# Antibody mutations at a strand-and-loop surface of ferrous iron transport protein A

The antibody Fv covers a patch of ferrous iron transport protein A (Terrabacteria group) formed by short strands and adjoining loops, where nonpolar side chains lie beside charged ones.

Target sequence: MTLDQLRQDDHATVVAVDSRGGDRRRLMDLGLLPGTKIRVHMKSPLGDPTAYLVRGSVVALRRSQARHIRIEAHDAQEPT

Starting Fv: VH: QVQLQQPGTDLVKPGASVKLSCKASGYTFTDSTLHWVKQRPGQGLEWIGNINAGNGYVNQNEKFKNKATLTVDKSSSTAYMHLSSLTSEDSAVYYCAIGANPDMYWGQGTTLTVSS VL: DIVMTQSQKFMSTSVGDRVSVTCKASQNVLDMLAWYQQKPGQSPKALIYSADSRVSGVPDRFTGSGSGTDFTLTISDVQSEDLTEYFCEQELYYPWTFGGGTKLEIK

A model of the two together, with the target as the first chain:
């Protein structure tokens, strides 16, 4: 699945970043590397953008960016 | 189509309590998070908090911690906000709102007047 | 709490003009910023999400820009129905907070 599909309070591990060029470089600089744990920090009411917690930092990604990040999701105990 | 139905007005005395309602239709109520917003005349908008209609989980502005209590009734698809110990500072329009792709949907607001 | 400041409470303009409404956050809110329009006696209406993206059905004369702390809503070719009030809102941290509003008036 891709990161844009992760629900509020769910956790995931990054599998791959499929973005190219400068977009890929920016995502990797934000800490979105294979093996990195990630969770949703805050979803906008319209579902875009979404803020994610990545290695202790909060980053905002648009759906167009997040859909290129493949993840393995782990459901939270309490869905939002 | 998504609709949020609120009573138009309510008039209450200082010191009383009131329970404002927001009845939802046109979408799956338990899939949404419902927000409450206060607007005093000429003073803009304040976010009171939200509630997950599926599990009842509440996030609330600390300013309203001892003023507002948010609940839902899944069987009637209705969200409630209970306001206690009313003062003139509570006189405002109160909106409920949800995000449901592609738009934000707002109730028409309840005008609460706290007057002796 | 993150303070959202709209420094001009009132702005005078004319139909056909280009006007810019500014909003400044007291700390970095990334692009978790929305713009709302509110006409007298009505509920707010969302115009812009993600700082620069128009909500479906919003005319293209409305343009959002900025990120971090400084944000702008620009209205090109102002129409008479645009002479109303505009609010920004940050959506990064609870409590979500609104700007104080900017009312556009006839010059």

Numbering is sequential along each chain. The target strands present His41, Met42, Thr50, Ala51 and Val58 to Ala60, while the loops supply Ser44 to Pro49 and Arg62. The light chain makes most of the starting contacts.

All structures and binding effects are computed from modelled interfaces rather than measured. Each candidate is compared with the baseline, the best design so far, and its mutations carry forward only where stated.

## 1. Light-chain L92N

Light-chain L92N is predicted to diminish binding sharply. Leu92 hydrogen-bonds to target His41 through its backbone, which asparagine could also do. The candidate cannot be placed reliably on the target, so contacts do not explain the loss.

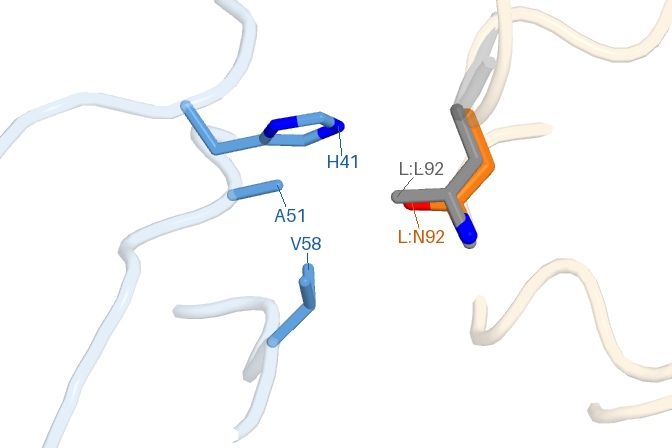
Light-chain L92N overlaid on the baseline pose near target His41, Ala51 and Val58, with the old side chain gray, the new one orange and target residues blue. In every panel, a dashed line is a polar contact in that particular model; the text follows the consensus of the predictions, so the two can differ.

## 2. Heavy-chain G99W, light-chain L30S

The calculation strongly disfavors heavy-chain G99W with light-chain L30S. In the baseline, heavy-chain Gly99 grazes target Pro45 and light-chain Leu30 covers target Val58, Val59 and Ala60. No dependable complex emerges; added bulk or lost nonpolar cover could be responsible.

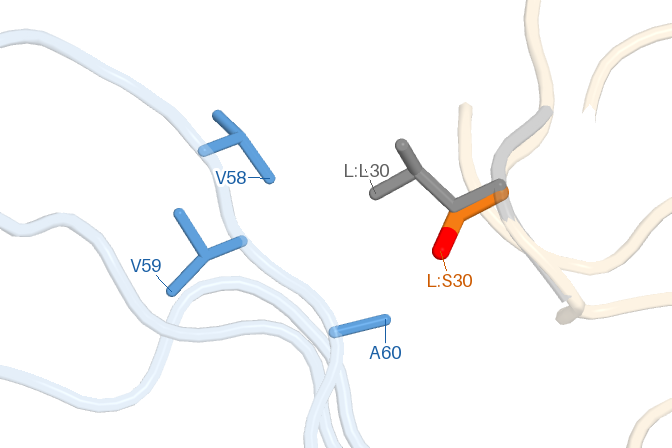
Light-chain L30S overlaid on the baseline pose near target Val58, Val59 and Ala60.

## 3. Light-chain D52E

Light-chain D52E leaves predicted binding essentially unchanged. The longer acid loses its salt bridge to target Arg62, as does light-chain Asp31. New contacts may compensate: light-chain Ser50 gains a hydrogen bond to that arginine, and light-chain Met32 meets target Ser44.

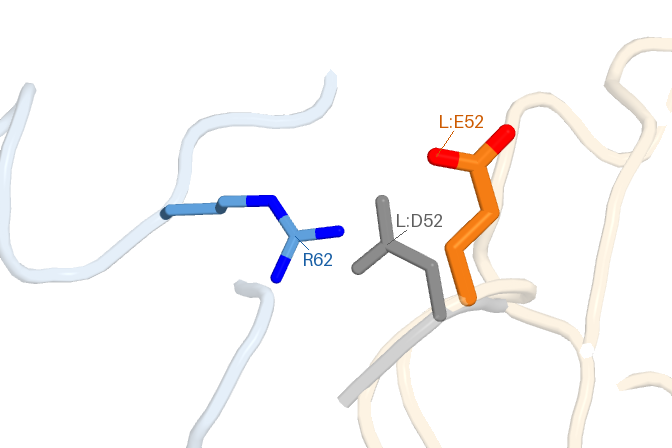
Light-chain D52E beside target Arg62.

## 4. Heavy-chain G99H

Heavy-chain G99H is strongly disfavored by the calculation. The glycine's faint contact with target Pro45 gives way to an uncertain binding arrangement. Histidine here and tryptophan in candidate 2 both suggest little room at this CDR-H3 position, although only histidine is tested alone.

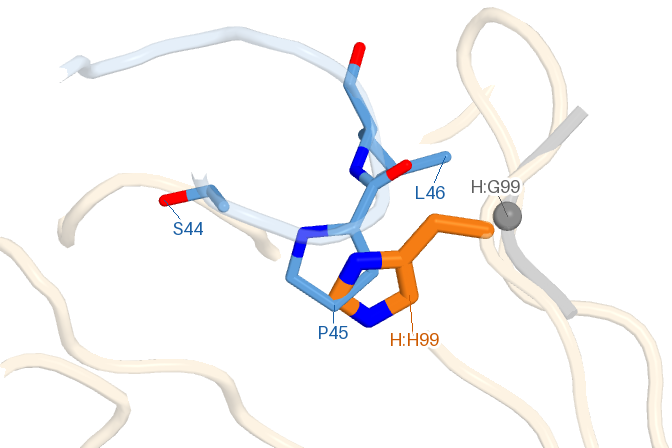
Heavy-chain G99H overlaid on the baseline pose near target Ser44, Pro45 and Leu46.

## 5. Light-chain D31I

Light-chain D31I is predicted to boost binding greatly and enters the baseline. This CDR-L1 position trades a salt bridge with target Arg62 for packing against target Pro49 and Arg62, while light-chain Ser53 loses its hydrogen bond to the arginine. Covering the proline ring and the arginine's hydrocarbon stem probably outweighs polar contacts that must compete with water.

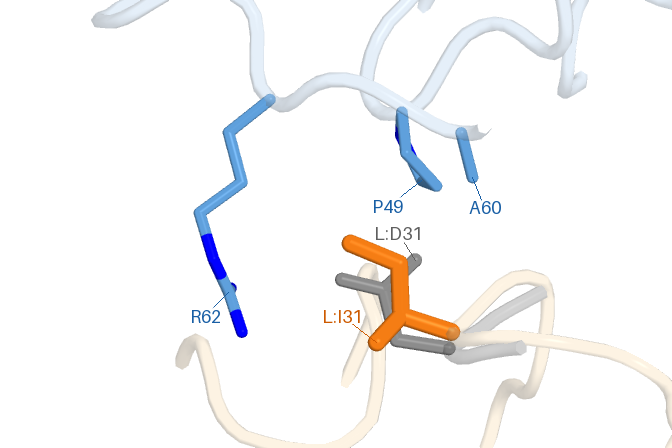
Light-chain D31I beside target Pro49, Ala60 and Arg62.

## 6. Heavy-chain M104Y, light-chain I31F and Y49R

Combining heavy-chain M104Y with light-chain I31F and Y49R is predicted to diminish binding. Heavy-chain Tyr104 retains contact with target Pro45 and Leu46. Light-chain Phe31 extends to target Ala60 and Leu61, and light-chain Arg49 forms a salt bridge with target Asp48, but light-chain Glu91 loses its packing against target Pro45. No single mutation can be blamed.

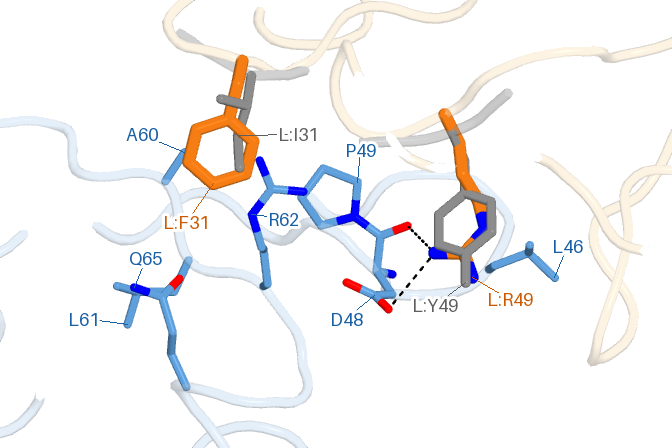
Light-chain I31F and Y49R with target residues including Leu46, Asp48, Pro49 and Arg62.

## 7. Heavy-chain N101I, light-chain D52T and Y94D

Heavy-chain N101I with light-chain D52T and Y94D is heavily disfavored by the calculation. Heavy-chain Ile101 settles against target Leu46 and Gly47, where asparagine makes little contact. However, light-chain Thr52 replaces the salt bridge to target Arg62 with a hydrogen bond, and light-chain Asp94 largely uncovers target Met42. These losses may outweigh the added packing.

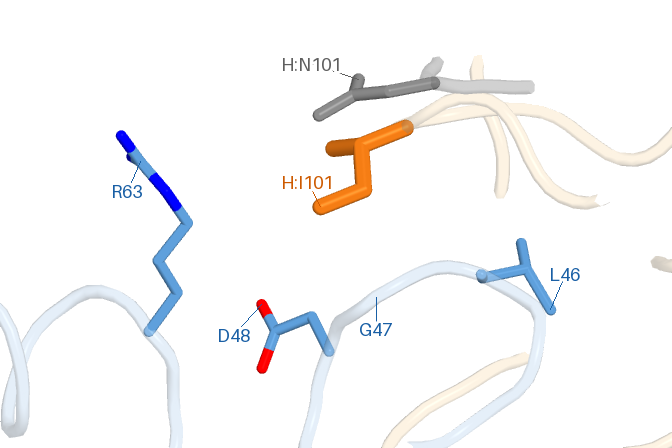
Heavy-chain N101I beside target Leu46, Gly47, Asp48 and Arg63.

## 8. Light-chain I31W

Light-chain I31W is predicted to diminish binding greatly. Tryptophan keeps isoleucine's contacts and adds target Ala60 and Leu61, so the contacts alone do not explain the result. Together with the phenylalanine candidate, it suggests that aromatic bulk fits poorly here.

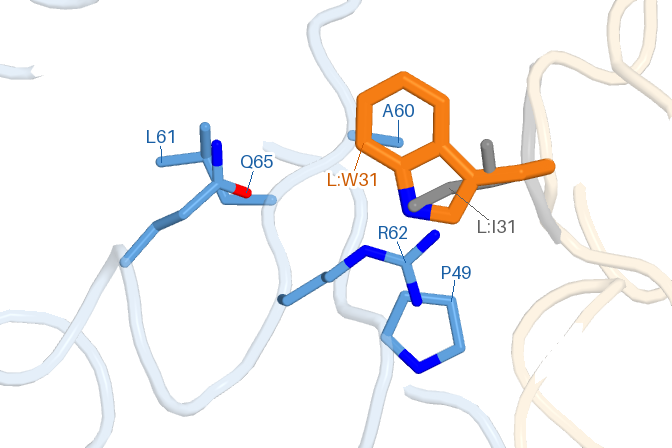
Light-chain I31W beside target Pro49, Ala60, Leu61, Arg62 and Gln65.

## 9. Light-chain M32L, S50F and D52Q

The calculation strongly disfavors light-chain M32L, S50F and D52Q together. In the baseline, light-chain Met32 nestles among target Met42, Pro49, Thr50, Ala51 and Ala60, while light-chain Ser50 and Asp52 hold target Arg62. The candidate has no trustworthy placement, perhaps because this central region changes in both shape and charge.

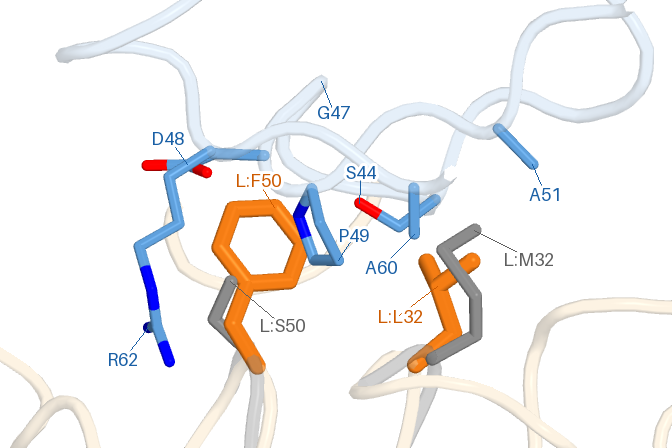
Light-chain M32L and S50F overlaid on the baseline pose near target residues including Pro49, Ala51, Ala60 and Arg62.

## 10. Light-chain Y93R

With light-chain Y93R, predicted binding stays about level. Tyrosine rests against target His41, whereas arginine only brushes target His41, Met42 and Val58. The aromatic contact therefore appears dispensable.

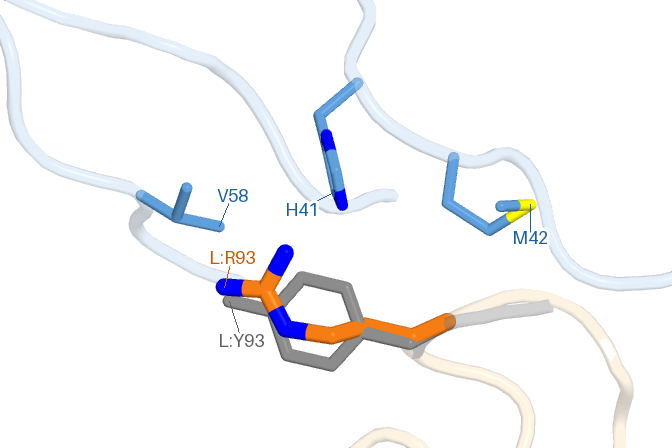
Light-chain Y93R beside target His41, Met42 and Val58.

## 11. Light-chain S53G and E91Y

Light-chain S53G plus E91Y is predicted to diminish binding substantially. Light-chain Gly53 gives up a marginal contact with target Arg62, while light-chain Tyr91 spreads beyond target Pro45 to Ser44 and Pro49. The contacts offer no clear cause, though crowding or a more flexible CDR-L2 is possible.

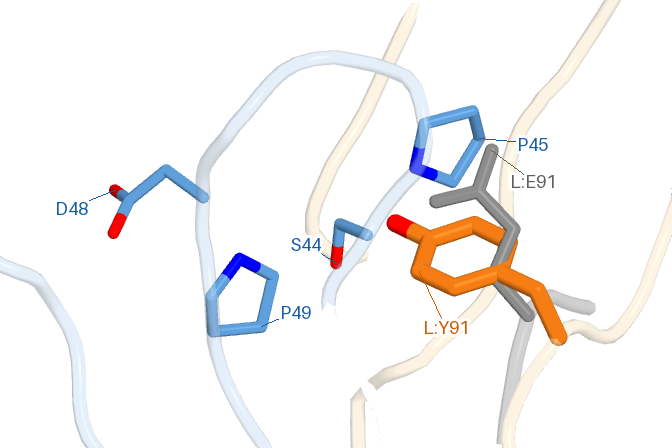
Light-chain E91Y beside target Ser44, Pro45, Asp48 and Pro49.

## 12. Heavy-chain A53P, light-chain Y93E

Heavy-chain A53P with light-chain Y93E is favored by the calculation, and both carry forward. Light-chain Glu93 replaces ring packing with a hydrogen bond to target His41, a suitable partner for a carboxylate, and light-chain Ser53 regains its bond to target Arg62. Heavy-chain position 53 makes no lasting target contact before or after, but proline could contribute by stiffening CDR-H2.

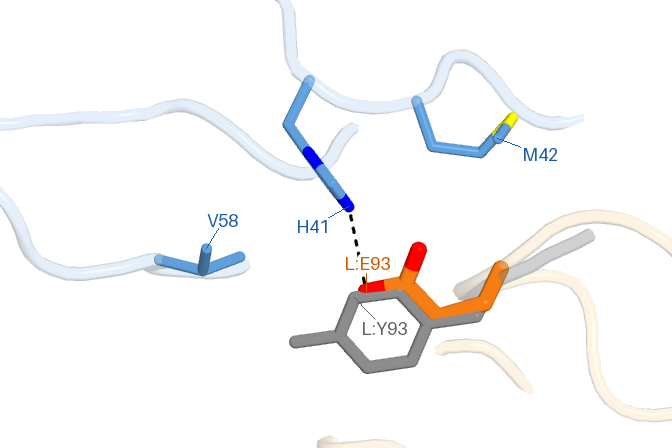
Light-chain Y93E beside target His41, Met42 and Val58.

## 13. Light-chain M32T, D52Q and W96V

Together, light-chain M32T, D52Q and W96V are predicted to diminish binding severely. Of methionine's broad contacts, threonine keeps only target Pro49. Glutamine forfeits the salt bridge to target Arg62, and valine scarcely reaches target Met42 and Pro45. The smaller side chains at positions 32 and 96 probably leave nonpolar surface uncovered, though their effects are not isolated.

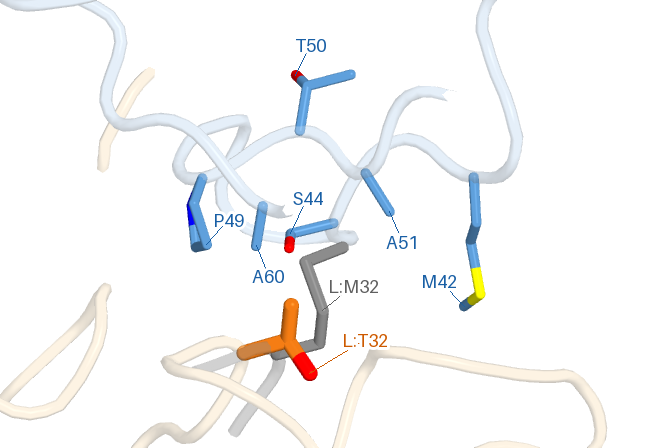
Light-chain M32T with target residues including Met42, Pro49, Thr50, Ala51 and Ala60.

## 14. Heavy-chain P102G, light-chain Y94L and W96F

Heavy-chain P102G with light-chain Y94L and W96F is predicted to boost binding, and all join the baseline. Light-chain Leu94 still covers target Met42, light-chain Phe96 still meets target Met42 and Pro45, and heavy-chain Gly102 only skims target Leu46, like proline. Heavy-chain His35 gains packing against target Pro45. Trimming bulk while staying nonpolar may allow a closer fit, but the credit belongs to the set.

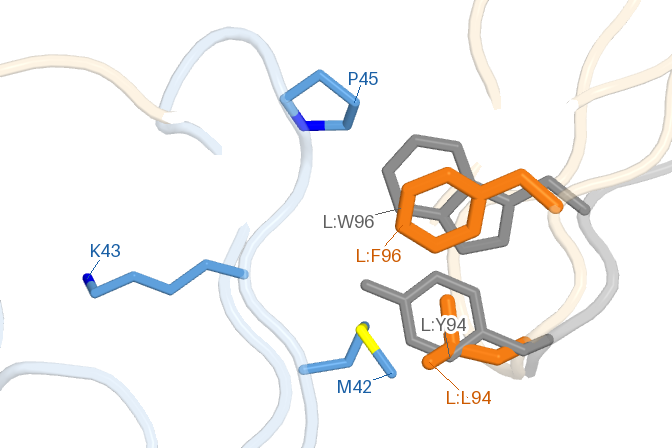
Light-chain W96F and Y94L beside target Met42, Lys43 and Pro45.

## 15. Heavy-chain N55F, light-chain I31Q and Y49N

The calculation disfavors heavy-chain N55F with light-chain I31Q and Y49N. Light-chain Gln31 loses most of the packing around target Pro49, Ala60 and Arg62, and light-chain Asn49 hardly reaches target Leu46 and Asp48. Heavy-chain Phe55 picks up target Arg7, and CDR-H3 gains backbone hydrogen bonds to target Pro45 and Leu46, apparently without offsetting those losses.

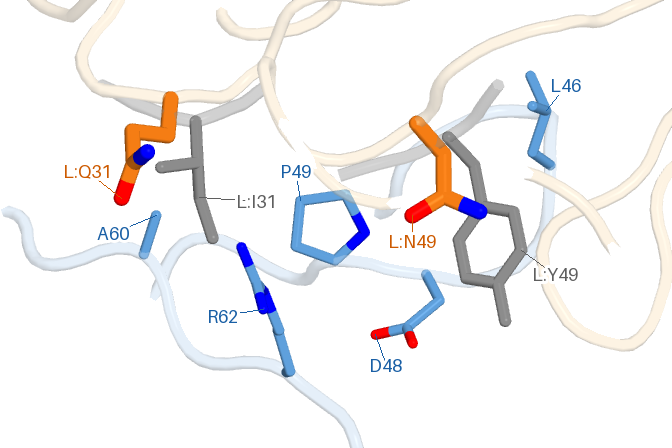
Light-chain I31Q and Y49N beside target Leu46, Asp48, Pro49, Ala60 and Arg62.

## 16. Light-chain S50W

Light-chain S50W is predicted to diminish binding steeply. Serine hydrogen-bonds to target Asp48 and makes a backbone hydrogen bond with target Arg62. Tryptophan loses these bonds and lies against target Pro49, Leu61 and Arg62, while light-chain Ile31 loses its hold on target Pro49 and Arg62. The large ring seems to displace its neighbor.

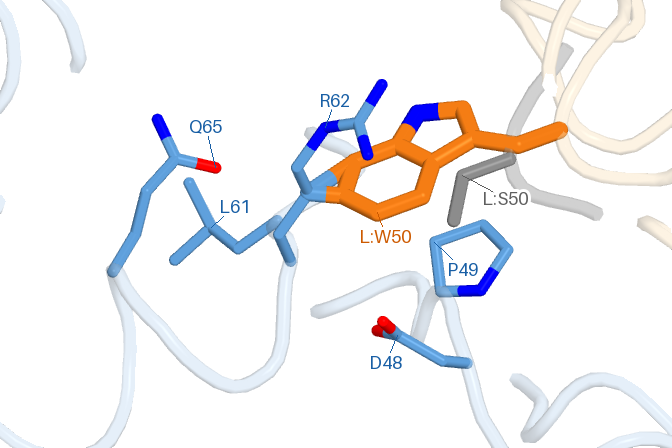
Light-chain S50W beside target Asp48, Pro49, Leu61, Arg62 and Gln65.

## What the target wants from a binder

The best design is candidate 14, predicted to bind far better than the start. It carries heavy-chain A53P and P102G with light-chain D31I, Y93E, Y94L and W96F.

Final Fv: VH: QVQLQQPGTDLVKPGASVKLSCKASGYTFTDSTLHWVKQRPGQGLEWIGNINPGNGYVNQNEKFKNKATLTVDKSSSTAYMHLSSLTSEDSAVYYCAIGANGDMYWGQGTTLTVSS VL: DIVMTQSQKFMSTSVGDRVSVTCKASQNVLIMLAWYQQKPGQSPKALIYSADSRVSGVPDRFTGSGSGTDFTLTISDVQSEDLTEYFCEQELELPFTFGGGTKLEIK

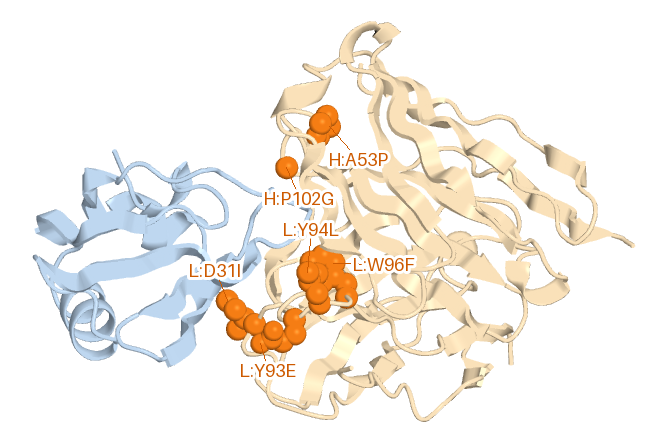
The final complex, with the target pale blue, the binder pale orange and side chains that differ from the start as orange spheres.

The predictions favor moderately sized nonpolar side chains across the patch. Light-chain Leu30, Ile31 and Met32 cover the target surface around Pro49 and Ala60, with Ile31 the best-supported gain. Light-chain Leu94 and Phe96 cover target Met42, while light-chain Tyr49 and Glu91 and heavy-chain His35 and Met104 line the target's Pro45 loop. The favored design also supplies polar partners: light-chain Ser50 for target Asp48, light-chain Asp52 and Ser53 for target Arg62, and light-chain Glu93 and the Leu92 backbone for target His41.

Single mutations argue against tryptophan at light-chain positions 31 and 50, asparagine at light-chain 92 and histidine at heavy-chain 99. Combined mutations suggest, less firmly, avoiding small or polar replacements for the main packing residues. Overall, the predictions favor a close fit over added bulk or extra contacts.